# Changes to a minibinder against a glycine-rich domain-containing protein-like target

Target, glycine-rich domain-containing protein-like: MHSSPLPTTKNFENGSLAEELLEMYPVLGDKIATALNCPPEETRRALSEVLRFLFLSCEHGRPLTPSLVVDLAWHEWILFTRAYAKFCQTQFGRYMHHTPGGGSEENVNRYQRTLELYESRFGTPNSTYWPPVRSECGACEALNPP

Starting binder: QSILSPEQYERKAAYQRYSSAFQPSPDTTDEEIRRRLEENGVPADSRPGRALRAAVQRLGSEDEEEQLRAYDEFYSLVRGFYEEAVNR

Predicted structure:
Amino acid sequence: MHSSPLPTTKNFENGSLAEELLEMYPVLGDKIATALNCPPEETRRALSEVLRFLFLSCEHGRPLTPSLVVDLAWHEWILFTRAYAKFCQTQFGRYMHHTPGGGSEENVNRYQRTLELYESRFGTPNSTYWPPVRSECGACEALNPP
Amino acid sequence: QSILSPEQYERKAAYQRYSSAFQPSPDTTDEEIRRRLEENGVPADSRPGRALRAAVQRLGSEDEEEQLRAYDEFYSLVRGFYEEAVNR
């Protein structure tokens, strides 16, 4: 049996896959909105960023670390276990596992690599969903004051 | 602007680190879930331990209503475990 076609960057550039998933599974949108404490209109973008992360993870072949925002939304997607497994099989030809992270230094290195891969494939990451790596104590300030 | 306030970020990050230990995959066996419950101070044969083990099995249901009930129960249980753990 032939393997699935390799995914391409083009399929993940515009959020159409996320839109289709939310049309098929509207409750997933509600769960993502709750997880992120965000309005429903943010859920398509959040899910599309999860899908981009999964694409990068598949292409890279070694563990990558998402942002907290992306990880929270990804966690909701995984619990729709049949839908998630089917999506992974269709798009990647394999199940994309959520693995507990390593130590904090390893996770920072993986996150930096994720941002580099993201930029090469999709351009500048949106800092709302992909905050920059910080070198100082006080960590990522992804949550700016109003 | 950020989606999460600084307070929300801290709470969600702490919870996410804890709850990741319970995240099932298609290959997660009942024996593995039992082990993770015990490692996190929840007796696997207690009422909440049995409830989590059952919820994990039901997450694979073809019945959408049952899958969603299992989803909600899974998170309700894991949040309860987390809150007990932070109070230890």
């Amino acid at each position: 049996m032939h393997s699935s076609p390799l995914p391409t960057t083009k399929n993940f550039e515009n959020g159409s896959l996320a839109e289709e998933l939310l049309e098929m599974y509207p409750v997933l949108g509600d769960k993502i909105a709750t997880a992120l404490n965000c309005p429903p209109e943010e859920t398509r973008r959040a899910l599309s960023e999860v899908l981009r992360f999964l694409f990068l993870s598949c292409e890279h072949g070694r563990p990558l670390t998402p942002s907290l925002v992306v990880d929270l939304a990804w966690h909701e997607w995984i619990l729709f276990t049949r839908a998630y497994a089917k999506f992974c099989q269709t798009q990647f030809g394999r199940y994309m596992h959520h693995t507990p992270g390593g130590g904090s230094e390893e996770n920072v290195n993986r996150y930096q690599r994720t941002l580099e891969l993201y930029e090469s494939r999709f351009g500048t990451p949106n800092s709302t969903y992909w905050p920059p790596v910080r070198s100082e104590c006080g960590a990522c300030e992804a949550l700016n004051p109003p | 602007q950020s989606i999460l306030s600084p307070e929300q970020y801290e709470r969600k990050a702490a919870y996410q680190r804890y709850s990741s230990a319970f995240q099932p995959s298609p290959d997660t066996t009942d024996e593995e879930i039992r082990r993770r419950l015990e490692e996190n101070g929840v007796p696997a044969d207690s009422r909440p331990g049995r409830a989590l083990r059952a919820a994990v099995q039901r997450l694979g249901s073809e019945d959408e209503e049952e899958q969603l009930r299992a989803y909600d129960e899974f998170y309700s249980l894991v949040r309860g475990f987390y809150e007990e753990a932070v109070n230890r």

Every structure and binding effect described here is computed, not measured.

## Round 1: Leu4→Met and Ser25→Ile

The starting binder is the first template. Its loop residues Leu4 and Ser25 rest on target Leu36 and Tyr95, respectively. Against the template, the predicted outcome is a loss. The variant cannot be placed reliably on the target, so contacts offer no explanation.

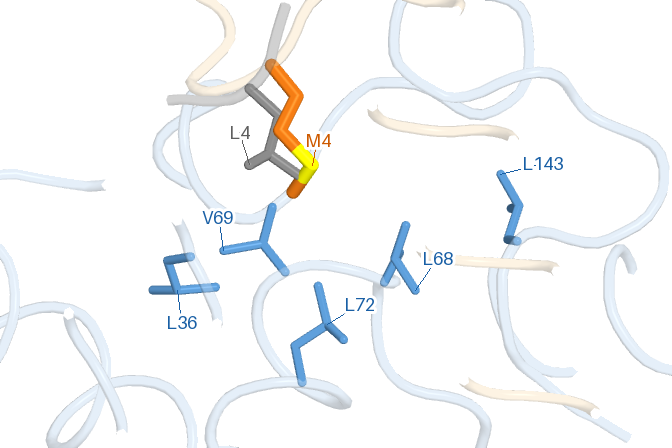
Leu4→Met near target Leu36, with the old side chain gray, the new one orange and target residues blue. Here and below, any dashes link polar atoms that lie close in one sampled model; the description keeps to bonds found in a majority of the models.

## Round 2: Tyr9→His and Leu68→Ile

Binder Tyr9, in helix 1, touches target Leu68; the binder's own Leu68, in helix 4, meets target Val27 and Phe80. The variant is predicted to bind far less strongly than the template. No dependable binding geometry emerges, though either change could disturb a hydrophobic contact.

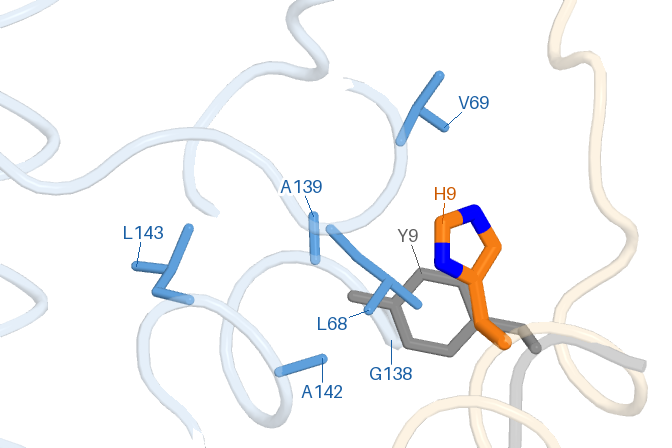
Tyr9→His near target Leu68 and Val69.

## Round 3: Gln16→Leu and Glu32→Asp

In binder helix 1, Gln16 lies against target Leu68, Asp71 and Leu72, hydrogen bonding to Asp71. Glu32, in helix 2, has no lasting target contact. The pair is computed to enhance affinity and becomes the template.

Leu16 gives up the hydrogen bonds and sits against target Asp71, Leu72 and His75, while binder Gln67 loses its bond to the target Leu79 backbone. Asp32 also lacks lasting contact, so nonpolar packing by Leu16 is the likelier, though unisolated, cause.

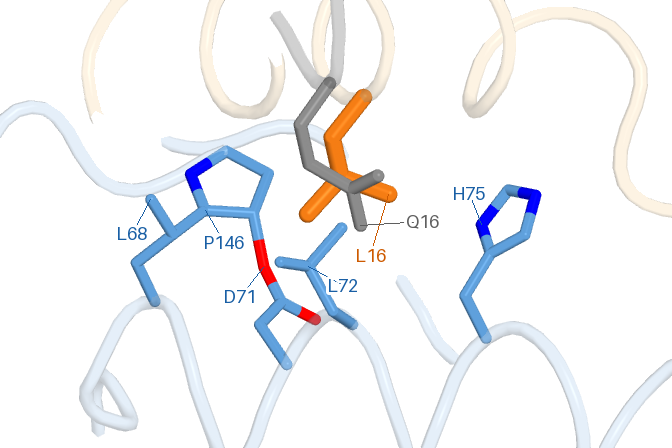
Gln16→Leu beside target Asp71, Leu72 and His75.

## Round 4: Lys12→Tyr

Lys12, in binder helix 1, touches target Ala35 and Leu72 and hydrogen bonds to the Ala35 backbone. With tyrosine introduced, predicted affinity falls sharply. Only the Leu72 contact survives, suggesting that flexible lysine reaches a backbone carbonyl that the rigid ring cannot.

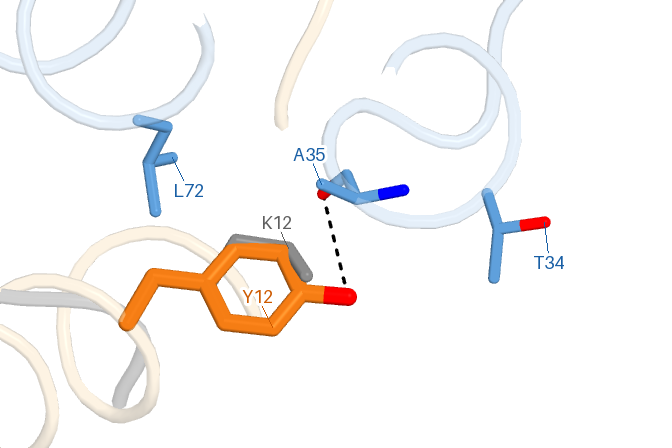
Lys12→Tyr near target Ala35 and Leu72.

## Round 5: Leu16→Lys and Gln67→Gly

Binder Leu16 contacts target Asp71, Leu72 and His75, while Gln67, in helix 4, grazes target Phe80, Thr81 and Arg82. Built from the template, this variant is modelled as the weaker binder.

Lys16 keeps those neighbours and adds target Leu68, but forms no salt bridge with Asp71. Gly67 disengages, and binder Leu59 loses its backbone hydrogen bond to target Thr81. A partly buried charge or a helix loosened by glycine could be responsible.

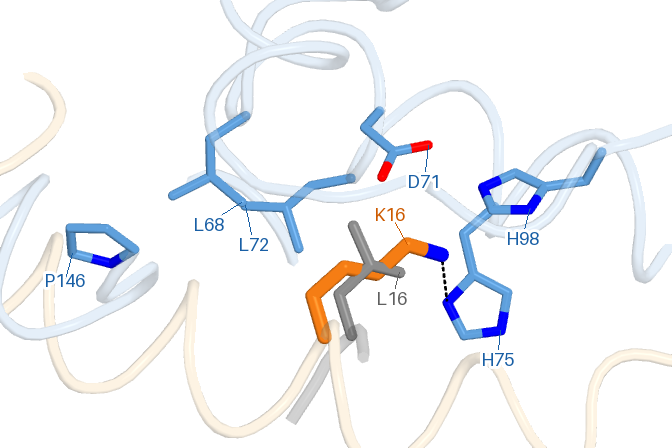
Leu16→Lys among target Leu68, Asp71, Leu72 and His75.

## Round 6: Ser25→Phe

Binder loop residue Ser25 leans on target Tyr95. Relative to the template, phenylalanine brings a predicted loss. Phe25 still meets Tyr95, but binder Ile3 leaves target Leu36 and Tyr129, and binder Leu68 leaves target Phe80. Extra bulk may shift the whole binder, which would also fit the earlier isoleucine variant.

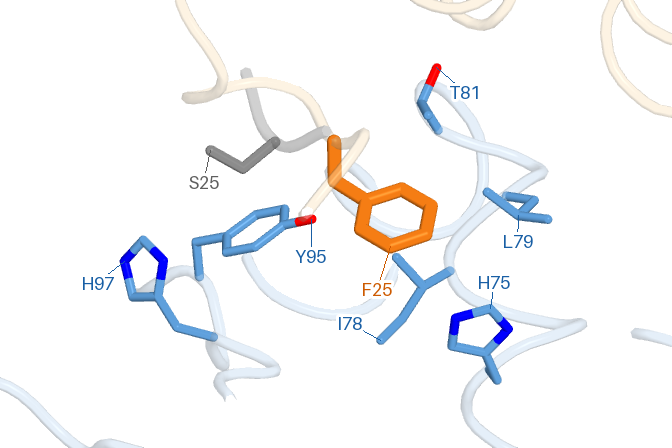
Ser25→Phe near target Tyr95 and His97.

## Round 7: Ile3→Leu and Gln23→Leu

Both changes lie in binder loops. Ile3 touches target Leu36, Thr128 and Tyr129; Gln23 touches target Ile78 and hydrogen bonds to His75. The variant is predicted to bind far more strongly than the template and replaces it.

Leu3 trades target Leu36 for Glu42. Leu23 nestles among target His75, Ile78, Leu79 and His98, and hydrogen bonds form from binder Ser20 to His75 and from binder Gln67 to the Leu79 backbone. Filling this largely nonpolar patch plausibly helps, but the changes are not tested separately.

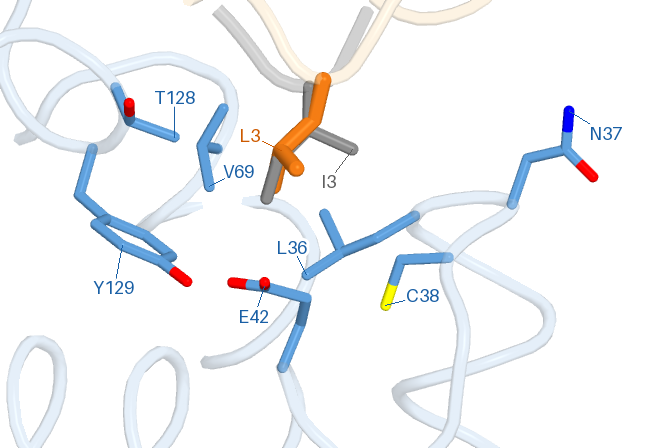
Ile3→Leu near target Leu36, Glu42, Thr128 and Tyr129.

## Round 8: Leu23→Val

Binder Leu23 spans target His75, Ile78, Leu79 and His98. Valine is computed to lower affinity. It misses Leu79 and His98, and binder Ser20 loses its bond to His75. Valine is also hydrophobic, so leucine's reach seems to matter.

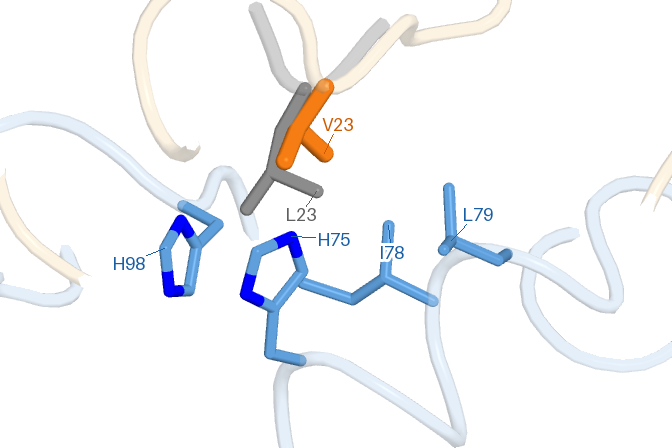
Leu23→Val beside target His75, Ile78, Leu79 and His98.

## Round 9: Ala13→Gly and Ser19→Leu

In binder helix 1, Ala13 sits against target Leu68 and Ser19 brushes target His75. With both changes, expected affinity falls. Leu19 gains packing against His75, while Gly13 nearly loses Leu68. Removing alanine's methyl group may cost both contact and helix stability, although leucine could contribute too.

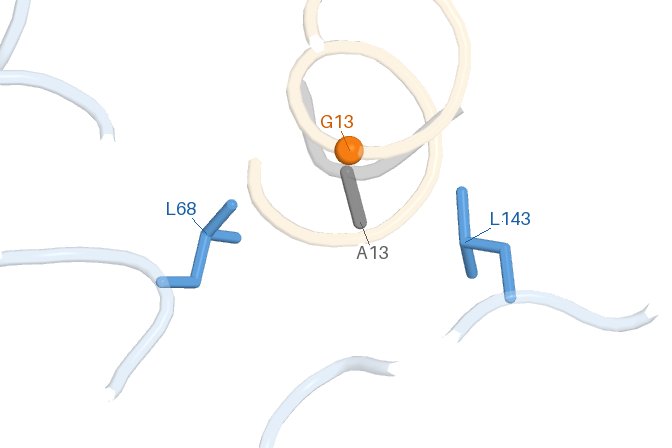
Ala13→Gly near target Leu68 and Leu143.

## Round 10: Ser20→Tyr and Phe74→Val

Binder Ser20, in helix 1, hydrogen bonds to target His75; Phe74, in helix 4, covers target Leu79. The resulting variant is modelled as a weaker binder than the template.

Tyr20 hydrogen bonds to target Asp71 and touches His75 and His98, and binder Ser19 now bonds to His75. However, Val74 scarcely reaches Leu79, binder Leu23 leaves His98, and binder Tyr75 leaves target Glu76. These losses apparently outweigh the new bonds.

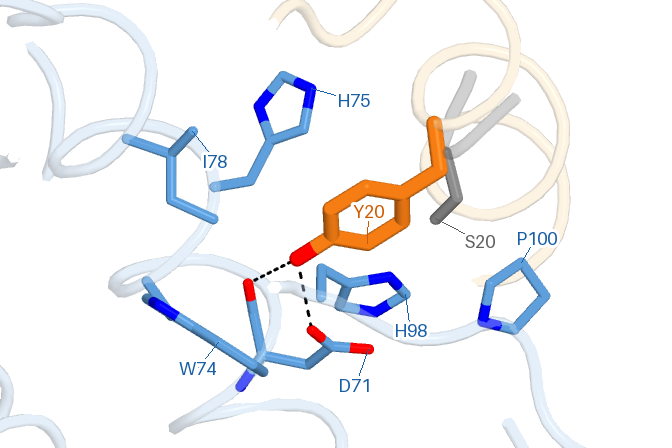
Ser20→Tyr near target Asp71, His75 and His98.

## Round 11: Leu23→Asp and Leu68→Glu

Binder Leu23 occupies the patch around target Ile78 and Leu79, and binder Leu68 meets target Val27 and Phe80. Compared with the template, the predicted outcome is a large loss.

Asp23 retains only target His75, hydrogen bonding to it as binder Ser20 lets go. Glu68 retains only Val27. Carboxylates are costly to remove from water and probably suit these nonpolar surfaces poorly.

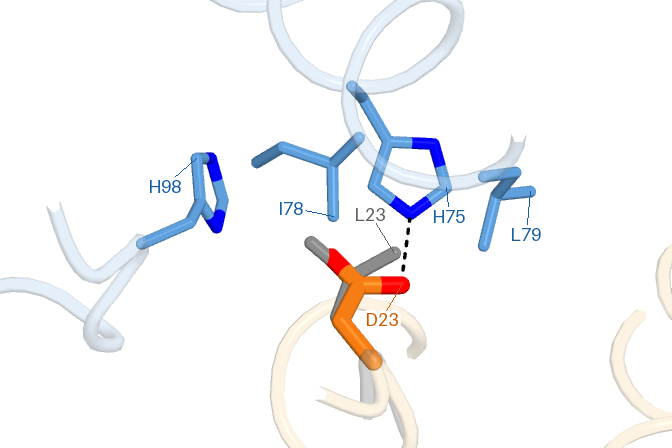
Leu23→Asp beside target His75, Ile78 and Leu79.

## Round 12: Lys12→Gln and Tyr71→Lys

Binder Lys12 bonds to the target Ala35 backbone. Tyr71, in helix 4, lies against target Lys31, Leu79 and Phe80 and hydrogen bonds to Glu76. The variant is predicted to bind less strongly than the template.

Gln12 touches target Leu68 and Leu72, and Lys71 keeps tyrosine's packing partners. Neither preserves its predecessor's hydrogen bond, and binder Ser20 and Gln67 lose theirs too, suggesting that packing alone is insufficient here.

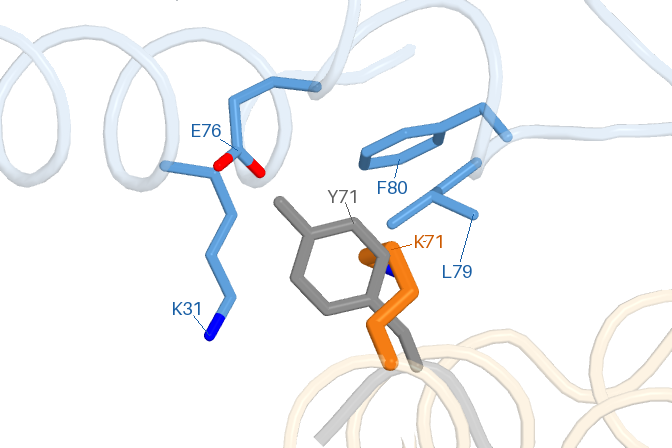
Tyr71→Lys among target Lys31, Glu76, Leu79 and Phe80.

## Round 13: Leu59→Arg

Leu59, in binder helix 3, holds target Thr81 through packing and a backbone hydrogen bond. Arginine is computed to lower affinity greatly. It still touches Thr81, but that bond disappears, as does the one from binder Gln67 to target Leu79. The long, charged side chain may push the neighbouring backbone out of position.

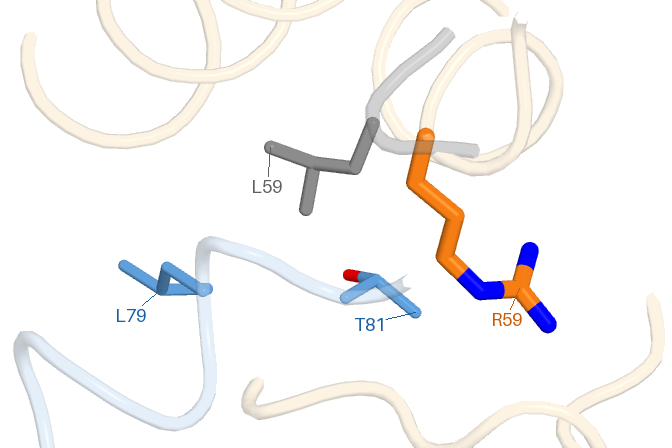
Leu59→Arg near target Leu79 and Thr81.

## Round 14: Glu62→Lys and Gln67→His

Binder loop residue Glu62 rests against target Arg82, and binder Gln67 bonds to the target Leu79 backbone. With both changes, predicted affinity holds about steady, and the template stays.

Lys62 still touches Arg82, bringing like charges together, and binder Ser20 loses its hydrogen bond. His67 keeps the backbone bond and adds target Phe80, which may offset the repulsion.

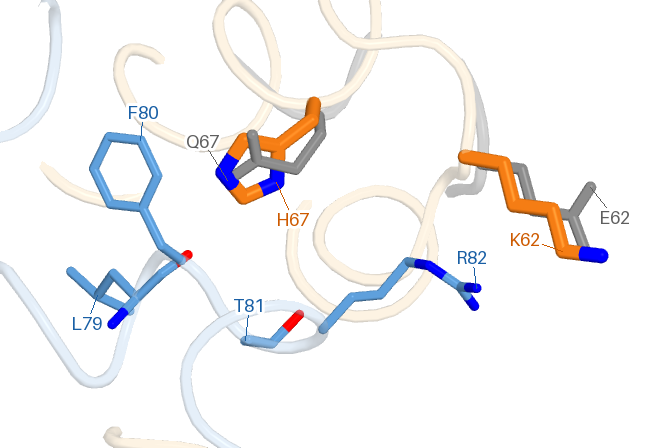
Glu62→Lys and Gln67→His near target Leu79, Phe80 and Arg82.

## Round 15: Tyr75→Lys

Tyr75, in binder helix 4, touches target Glu76 and Leu79 and hydrogen bonds to Glu76. The lysine variant is modelled as the stronger binder and becomes the template.

Lys75 forms a salt bridge with Glu76 while still lying against Leu79. Its charged tip and nonpolar stem probably suit these adjacent surfaces well enough to outweigh the loss of binder Gln67's hydrogen bond.

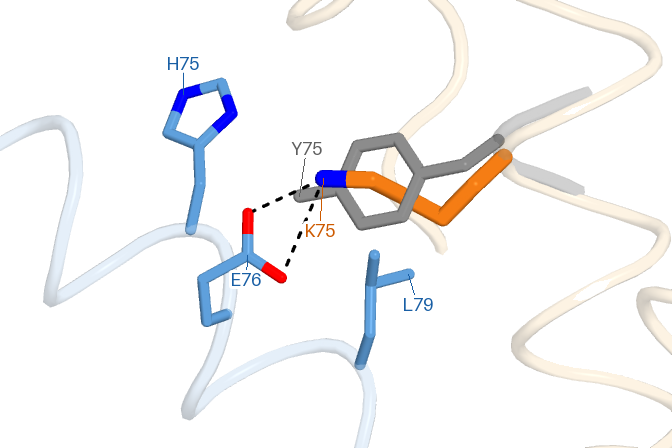
Tyr75→Lys beside target Glu76 and Leu79.

## Round 16: Ser19→Ala

Ser19, in binder helix 1, only skims target His75. The predicted outcome is a wash, so the template is kept. Ala19 is just as peripheral, suggesting that the hydroxyl contributes little.

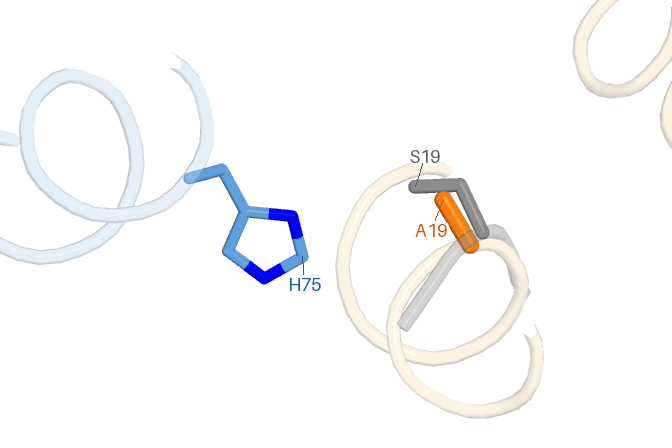
Ser19→Ala near target His75.

## Round 17: Gly60→Asn

Gly60, in binder helix 3, makes a backbone hydrogen bond to target Arg82. The variant is predicted to bind about as strongly as the template and is not carried forward. Asn60 keeps that bond and adds another to target Thr81, which may merely replace a bond to water.

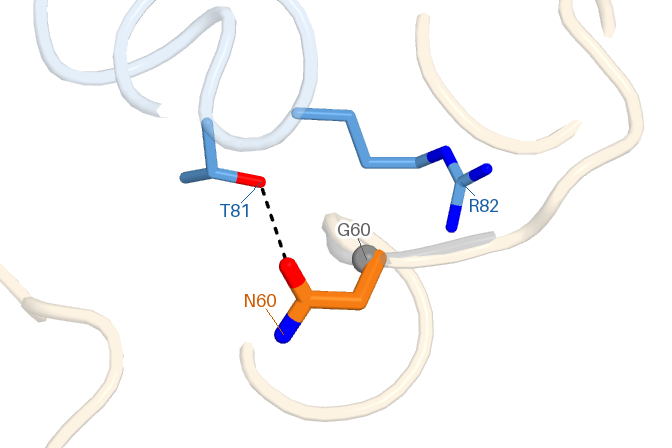
Gly60→Asn near target Thr81 and Arg82.

## Ile3→Leu, Gln16→Leu, Gln23→Leu, Glu32→Asp and Tyr75→Lys together

The best design is the round 15 template, predicted to bind far better than the start, with a confidently modelled interface: QSLLSPEQYERKAAYLRYSSAFLPSPDTTDEDIRRRLEENGVPADSRPGRALRAAVQRLGSEDEEEQLRAYDEFKSLVRGFYEEAVNR

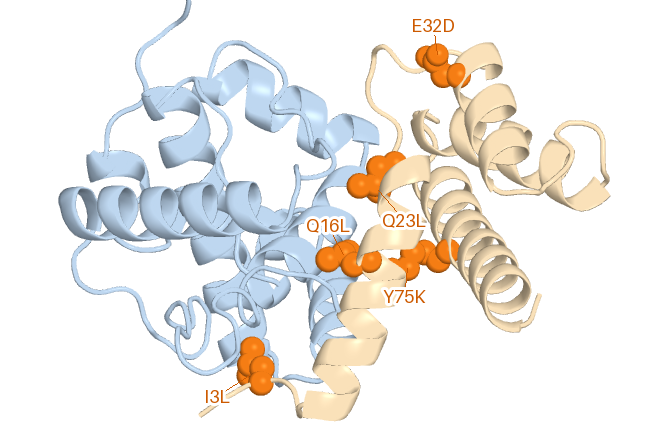
The final complex, with the target pale blue, the binder pale orange and the changed side chains as orange spheres.

The predictions favor hydrophobic coverage of the target from Leu72 to Phe80. Binder Leu16, Leu23, Leu68, Tyr71 and Phe74 supply it, with the clearest evidence for leucine's length at position 23. Binder Leu3, Tyr9 and Ala13 extend the packing to target Tyr129 and Leu68, though each is tested only alongside another change.

Around this core, the models favor polar groups with specific partners: binder Lys12 with the target Ala35 backbone, binder Tyr71 and Lys75 with target Glu76, and the backbone of binder Leu59 with target Thr81. Binder Glu62 and Asp72 form salt bridges with target Arg82 and Lys31, but the former appears replaceable alongside His67 and the latter is untested.

On the binder, the predictions argue against tyrosine at 12, valine at 23, bulk at 25 and arginine at 59. Paired changes also cast doubt on acids at 23 and 68, glycine at 13 and 67, and a smaller side chain at 74. Extra hydrogen bonds alone do not ensure better predicted binding.